The target was a DUF448 domain-containing protein from Nocardiaceae.

Target sequence: MAAVEWTQAQRESSASLRAARVKSRSEPMRTCIGCRERELTVELLRIVAQETVVVPDPRHRLPGRGAWLHPASSCLSQAVRRRAFGRALRVSGHLDISALEHYVENRHEHS

Starting minibinder sequence: PPPSLDEAMEMAVARALEEPDDVEGAEQIFDMVIEDHPVDEGSPAELSAAEREFTRRFRERKAAQ

The predicted pose of the binder on its target:
């Protein structure tokens, strides 16, 4: 009879080491609601719903529930296609994203 | 077959505990798991209740770490 407890403990140890290796912890990570990649918050634009309007919050100052997005047209388009804004911001119904669209377009043009 | 809402919550808690996340980051992971699985989210009230329960499970287990 092999010592199954050993084998289990070795597997559990390996899984723990892999999880720790994947995770470096020093700054909070957030998921872009467009491309769904996890990024440091410095790489993302925070967005907030004010009533039915999605506004950019680049200084992370606005109160309320936030979501995070790469400030890029591709990520914005993906988020629109998936209807991700309502779920992420906990708002049902219509959301006006025109301010966010303009912010991303203007930033993209000046890059 | 897609997971139940409870199964999706547990998947999300497990994944969130692997990250150095606070509650906000964990809630994003919950949203991603729900989006990835065609789970019947139900009404906005039911989704809200599921989110509260997810957060409760996450906080409880995070504190036990």
């Amino acid at each position: 009879m092999a010592a199954v407890e050993w084998t289990q403990a070795q597997r559990e140890s390996s899984a723990s080491l892999r999880a720790a290796r994947v995770k470096s912890r020093s700054e909070p990570m957030r998921t872009c609601i467009g491309c769904r990649e996890r990024e440091l918050t410095v790489e993302l634009l925070r967005i907030v719903a004010q009533e039915t309007v999605v506004v950019p919050d680049p200084r992370h100052r606005l109160p309320g529930r936030g979501a995070w997005l790469h400030p890029a047209s591709s990520c914005l388009s993906q988020a629109v296609r998936r209807r991700a804004f309502g779920r992420a911001l906990r708002v049902s119904g219509h959301l006006d994203i025109s301010a966010l669209e303009h912010y991303v377009e203007n930033r993209h043009e000046h890059s | 077959p897609p997971p139940s809402l409870d199964e999706a919550m547990e998947m999300a808690v497990a994944r969130a505990l692997e990250e150095p996340d606070d509650v906000e980051g964990a809630e994003q992971i919950f949203d991603m798991v729900i989006e990835d699985h065609p789970v019947d989210e139900g009404s906005p009230a039911e989704l809200s209740a599921a989110e509260r329960e997810f957060t409760r499970r996450f906080r409880e287990r995070k504190a036990a770490q």

All structures and effects described here were predicted by computer, and none was measured.

## Step 1: E35K

The first swap, E35K, reversed the charge of a glutamate in the binder's second helix that formed a salt bridge with target R82. Predicted affinity decreased sharply, and the starting design remained the parent sequence. The variant could not be placed reliably on the target, but lysine probably turned an attraction to R82 into a repulsion.

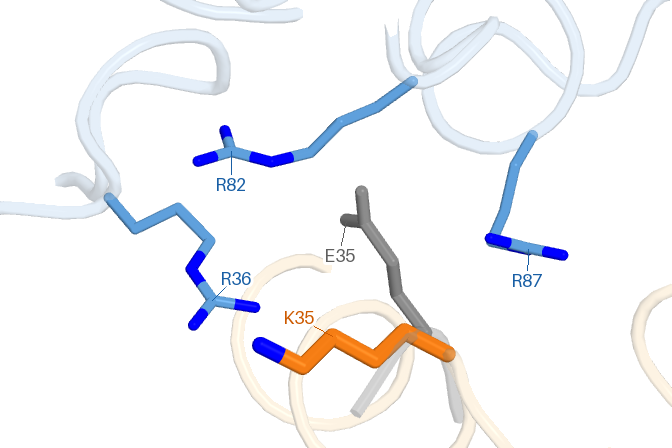
E35K overlaid on the earlier pose, with the old side chain in gray, the new one in orange and target R36, R82 and R87 in blue. The close-ups each come from a single predicted structure, whose polar contacts are dashed; the description keeps to bonds found in a majority of the models.

## Step 2: M32Y

In the same helix, M32Y replaced a methionine that lay against target T31 and R36. The variant ranked about level with the parent sequence and was not kept. Tyrosine touched the same residues, apparently doing the same job, and a new contact between binder I34 and target R87 brought no evident benefit.

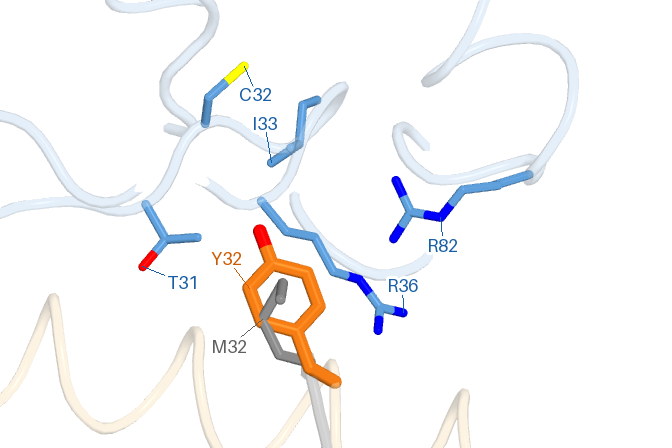
M32Y beside target T31, C32, I33, R36 and R82.

## Step 3: E51T

Binder E51, in the third helix, formed salt bridges with target R65 and R90, and E51T made it shorter and neutral. This design was predicted to bind far more tightly and became the parent sequence. T51 hydrogen-bonded to R90, binder P44 settled against target V91 and S92, and binder E19 no longer leaned on target R38. The compact side chain may have let the third helix sit more snugly, outweighing the lost salt bridges.

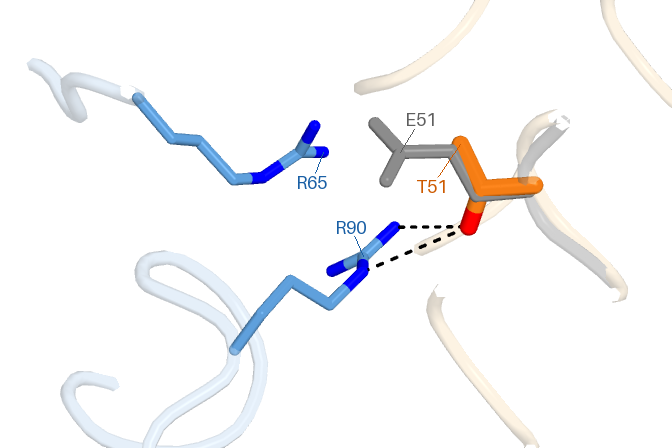
E51T with target R65 and R90, the old binder overlaid on the new pose.

## Step 4: M32W

M32W put the largest aromatic side chain where methionine now rested on target R36. The result ranked far worse and was discarded. Tryptophan contacted target T31 and R38 instead, suggesting that its rigid double ring did not fit the spot beside R36.

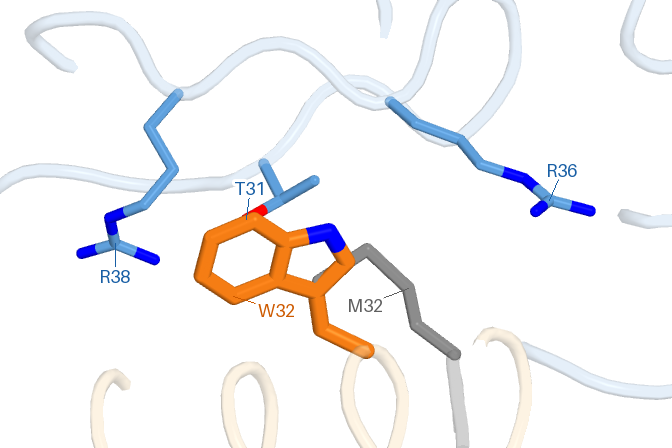
M32W near target T31, R36 and R38.

## Step 5: Q28N

Q28N shortened a second-helix glutamine that touched target R30 and T31 and hydrogen-bonded to the T31 backbone. The swap was predicted to diminish binding and was dropped. Asparagine kept the backbone bond and added one to target R38, but lost the packing against T31. That close fit may have mattered more than the gains, which also included binder E24, M32 and E35 reaching target R46, R38 and R87, respectively.

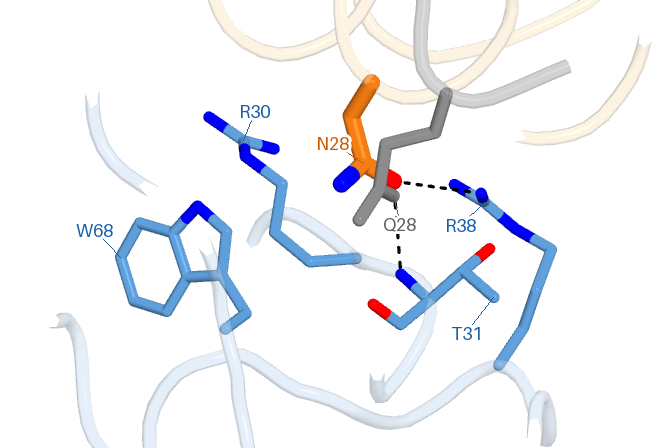
Q28N among target R30, T31, R38 and W68.

## Step 6: E35Q

In the parent sequence, binder E35 now paired with both R36 and R82 of the target. E35Q removed its charge while preserving its size. A large decrease in predicted affinity followed, so glutamate stayed. Glutamine merely lay against target R87, and binder P44 lost touch with target V91. The likely cost was the salt bridges, which a neutral amide cannot form.

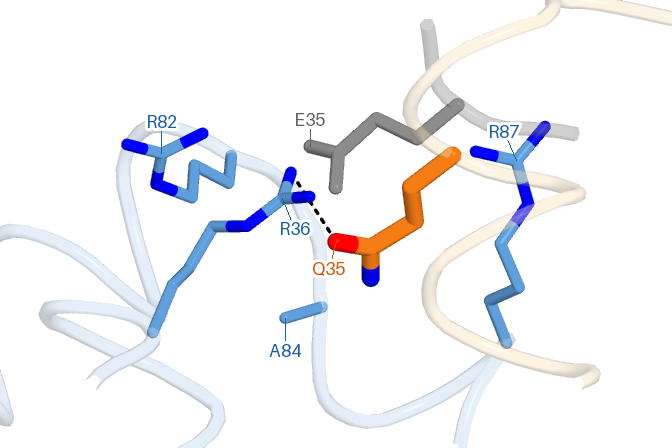
E35Q with target R36, R82, A84 and R87.

## Step 7: T51G

T51G removed the binder side chain that hydrogen-bonded to target R90. The variant was predicted to bind much more weakly, and threonine was retained. Glycine only grazed R90, and binder P44 came away from target V91. Being small was evidently not enough here: glycine offered no hydroxyl group and may also have loosened the helix.

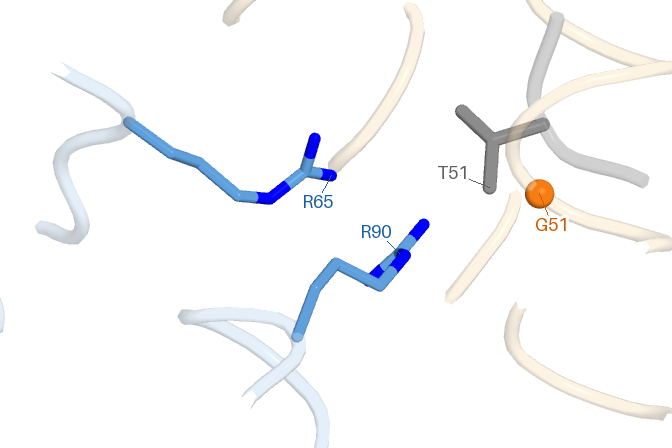
T51G beside target R65 and R90.

## Step 8: P44S

Near the start of the binder's third helix, P44 nestled against target R90, V91 and S92. P44S exchanged its ring for a small polar side chain. The design ranked worse and was set aside. Serine reached only S92, probably because it had too little nonpolar surface to cover this target loop.

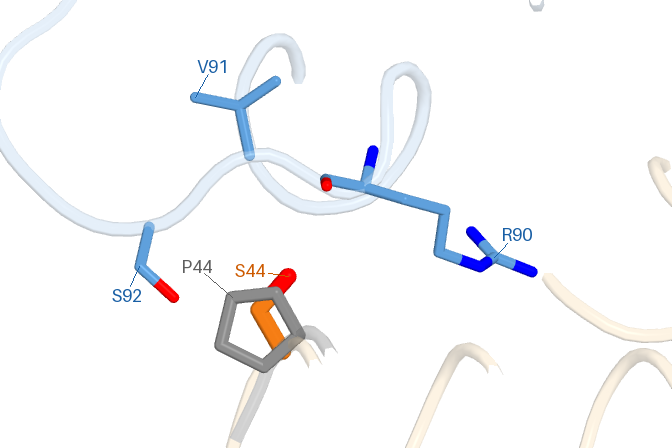
P44S next to target R90, V91 and S92.

## Step 9: S48R

S48R placed a long, positive side chain in the third helix, where serine had only brushed target R90. Predicted affinity was essentially unchanged, and the parent sequence stood. The new arginine lay along R90 and hydrogen-bonded to its backbone, gains perhaps offset by bringing like charges together.

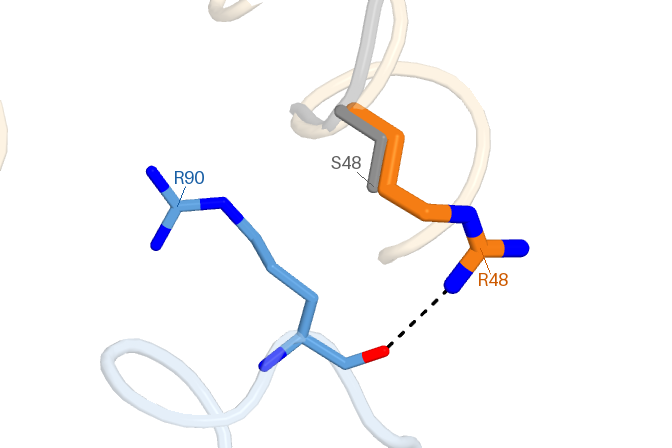
S48R with target R90.

## Step 10: E35D

E35D kept the negative charge that engaged target R36 and R82 but shortened the side chain by one carbon. It was predicted to bind far worse and was not adopted. Aspartate nevertheless held both salt bridges and added another to target R87, so the contacts did not explain the loss. Its shorter reach may have imposed poorer geometry.

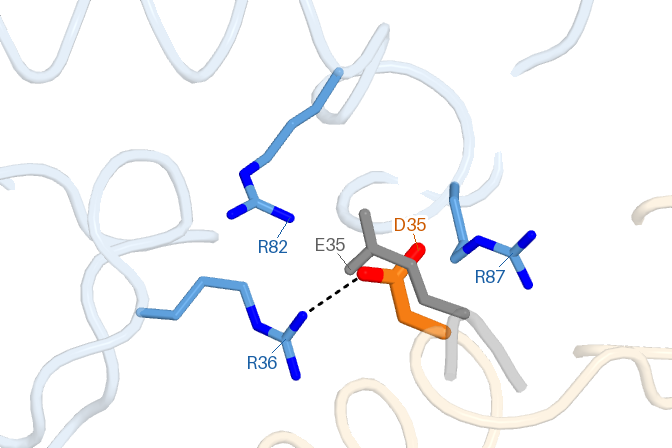
E35D among target R36, R82 and R87.

## Step 11: D31Y

Binder D31, in the second helix, touched target R87 and formed a salt bridge with target R90. D31Y substituted a bulky, neutral ring. Predicted affinity decreased steeply, leaving aspartate in place. No dependable arrangement of the complex emerged, though the lost charge and added bulk were both plausible causes.

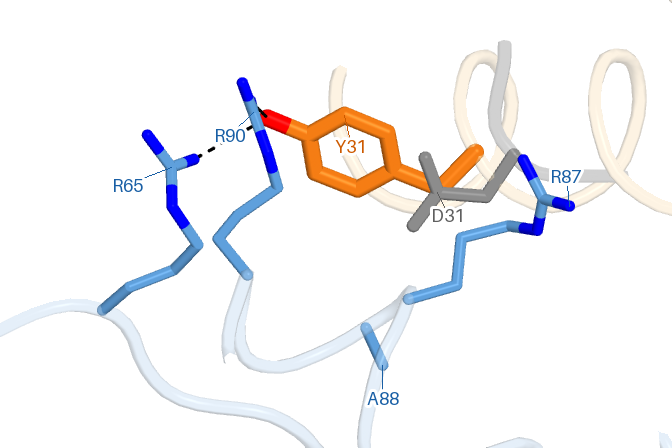
D31Y near target R65, R87, A88 and R90.

## Step 12: E35R

E35R put arginine in place of the glutamate bridging target R36 and R82. The variant ranked far worse and was rejected. The new side chain pressed against R36, positive against positive, and this repulsion probably drove the accompanying shift of the binder. Binder D21 gained a salt bridge to target R30, but binder D36 lost its bridge to R36, and binder Q28 and P44 no longer rested on target T31 and V91, respectively.

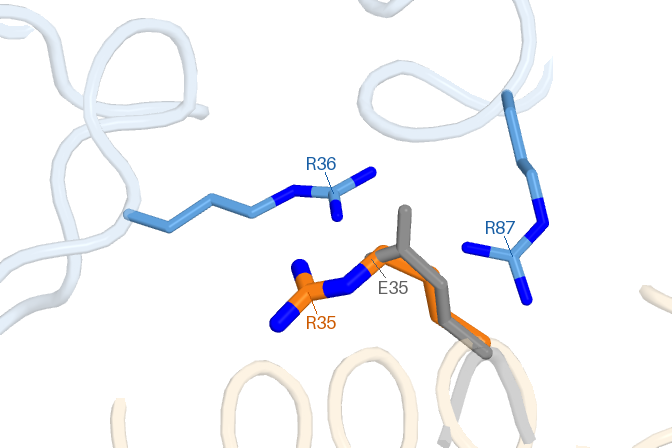
E35R with target R36 and R87, the old binder superimposed on the new pose.

## Step 13: E24Y

Early in the second helix, E24Y replaced a glutamate that both lay against target R30 and paired with its charge. The design was predicted to bind more weakly and went no further. Tyrosine preserved the packing without the salt bridge, implying that the charge contributed.

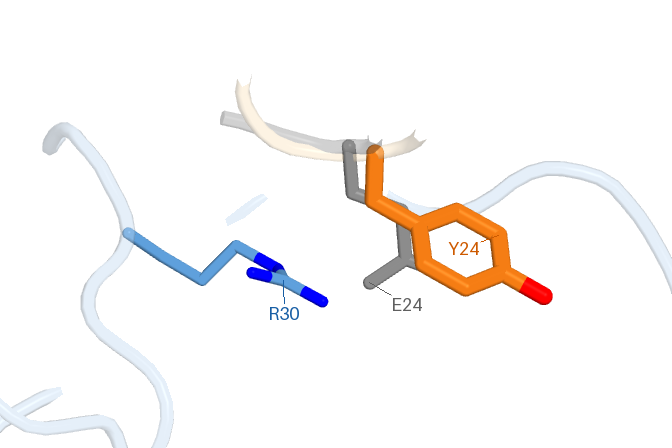
E24Y beside target R30.

## Step 14: E35I

With E35I, the binder's acidic partner for target R36 and R82 became branched and hydrophobic. Predicted affinity decreased, and the parent sequence was kept. Isoleucine found target I33 and A84, while binder M32 also reached I33. These nonpolar contacts may have partly repaid the missing salt bridges, since the loss was milder than for the other swaps here.

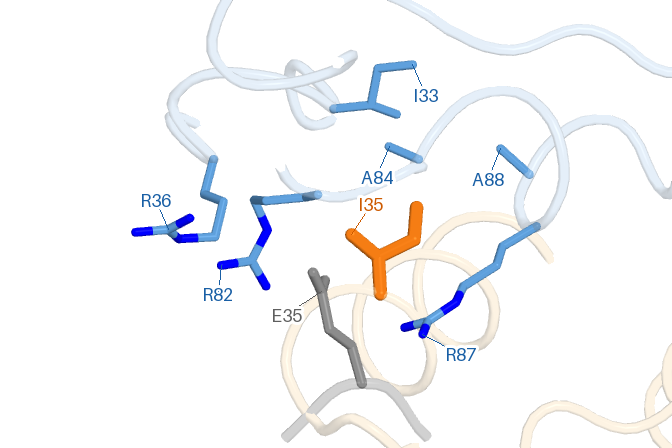
E35I with target I33, R36, R82, A84, R87 and A88.

## Step 15: P44V

P44V put another small nonpolar residue where proline met target R90, V91 and S92. The variant was predicted to bind worse, so proline remained. Valine kept the same partners, and binder E24 gained packing against target W68, leaving no clear explanation in the contacts. Proline's rigidity may have helped shape the start of the helix.

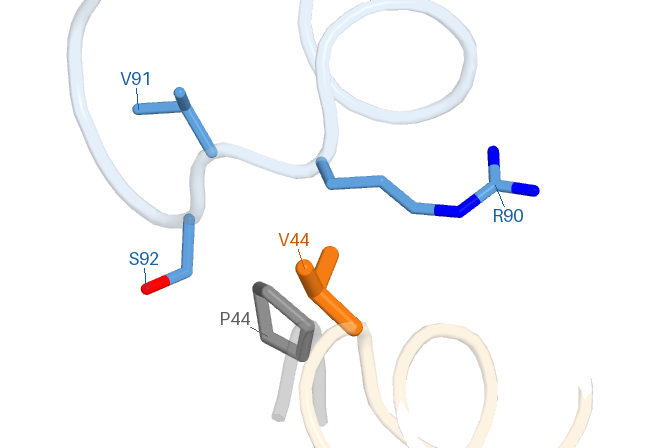
P44V next to target R90, V91 and S92.

## Step 16: P38G

P38G changed a proline in the loop between the binder's second and third helices, where it had no lasting contact with the target. The swap was predicted to boost binding and joined E51T in the parent sequence. Glycine made no consistent contact either, so the effect was presumably indirect. A more flexible loop may have helped the neighboring residues settle onto the target.

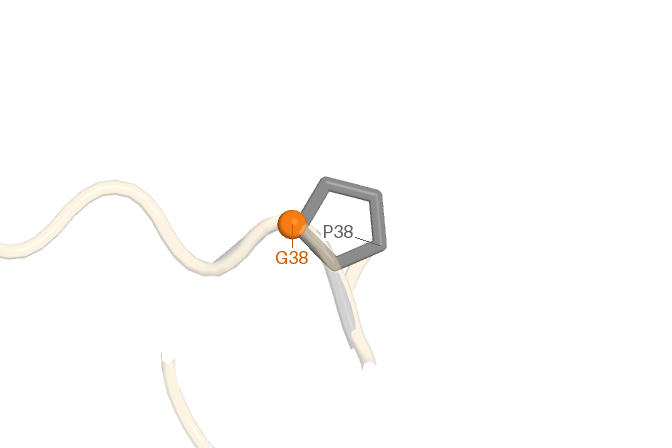
P38G, with no target residue near enough to be drawn.

## Step 17: M32R

M32R introduced a positive charge where methionine leaned on target R36. The design ranked far worse and was not carried forward. The binder adopted a different pose, with the new arginine against the similarly charged target R38. Repulsion from this arginine-rich patch was the likely cause.

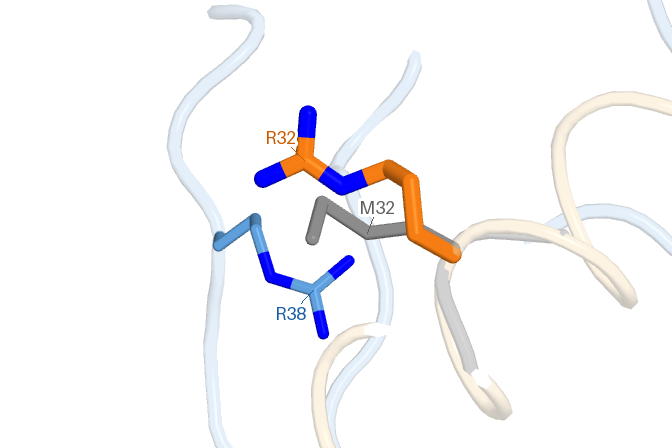
M32R with target R38, the old binder overlaid on the new pose.

## What the predictions favored

The best design carried P38G/E51T. It ranked far better than the starting design, and its interface was modelled with confidence.

Final sequence: PPPSLDEAMEMAVARALEEPDDVEGAEQIFDMVIEDHGVDEGSPAELSAATREFTRRFRERKAAQ

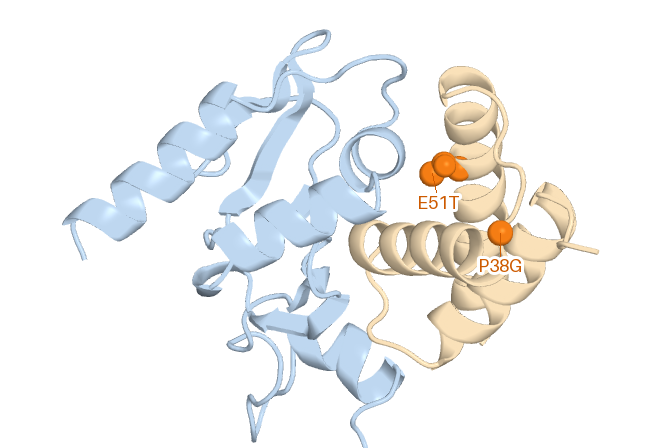
The final complex, with the target in pale blue, the binder in pale orange and P38G/E51T as orange spheres.

Against this arginine-rich target, the predictions favored an acidic second helix. Binder E35 paired with target R36 and R82, and no replacement tried, even aspartate, matched it. Binder D31 paired with target R90, and binder E24 with target R30. Binder D22, E27, D36 and E41 added salt bridges to target R30, R65, R36 and R87, respectively, but were never varied.

Shape counted as well. The preferred binder residues were glutamine at 28, long enough to lie against target T31, and methionine at 32 beside target R36, although tyrosine was tolerated there in the starting design. In the third helix, proline at 44 suited target V91 and S92, and a small, neutral hydrogen-bonding threonine at 51 served better than glutamate opposite target R90. The connecting loop did better with glycine than proline at 38.

The predictions argued against positive charge at binder positions 32 and 35, tryptophan at 32, tyrosine in place of the acids at 24 and 31, and glycine at 51. They also cautioned against choosing swaps simply for added contacts, which often came with no increase in predicted affinity.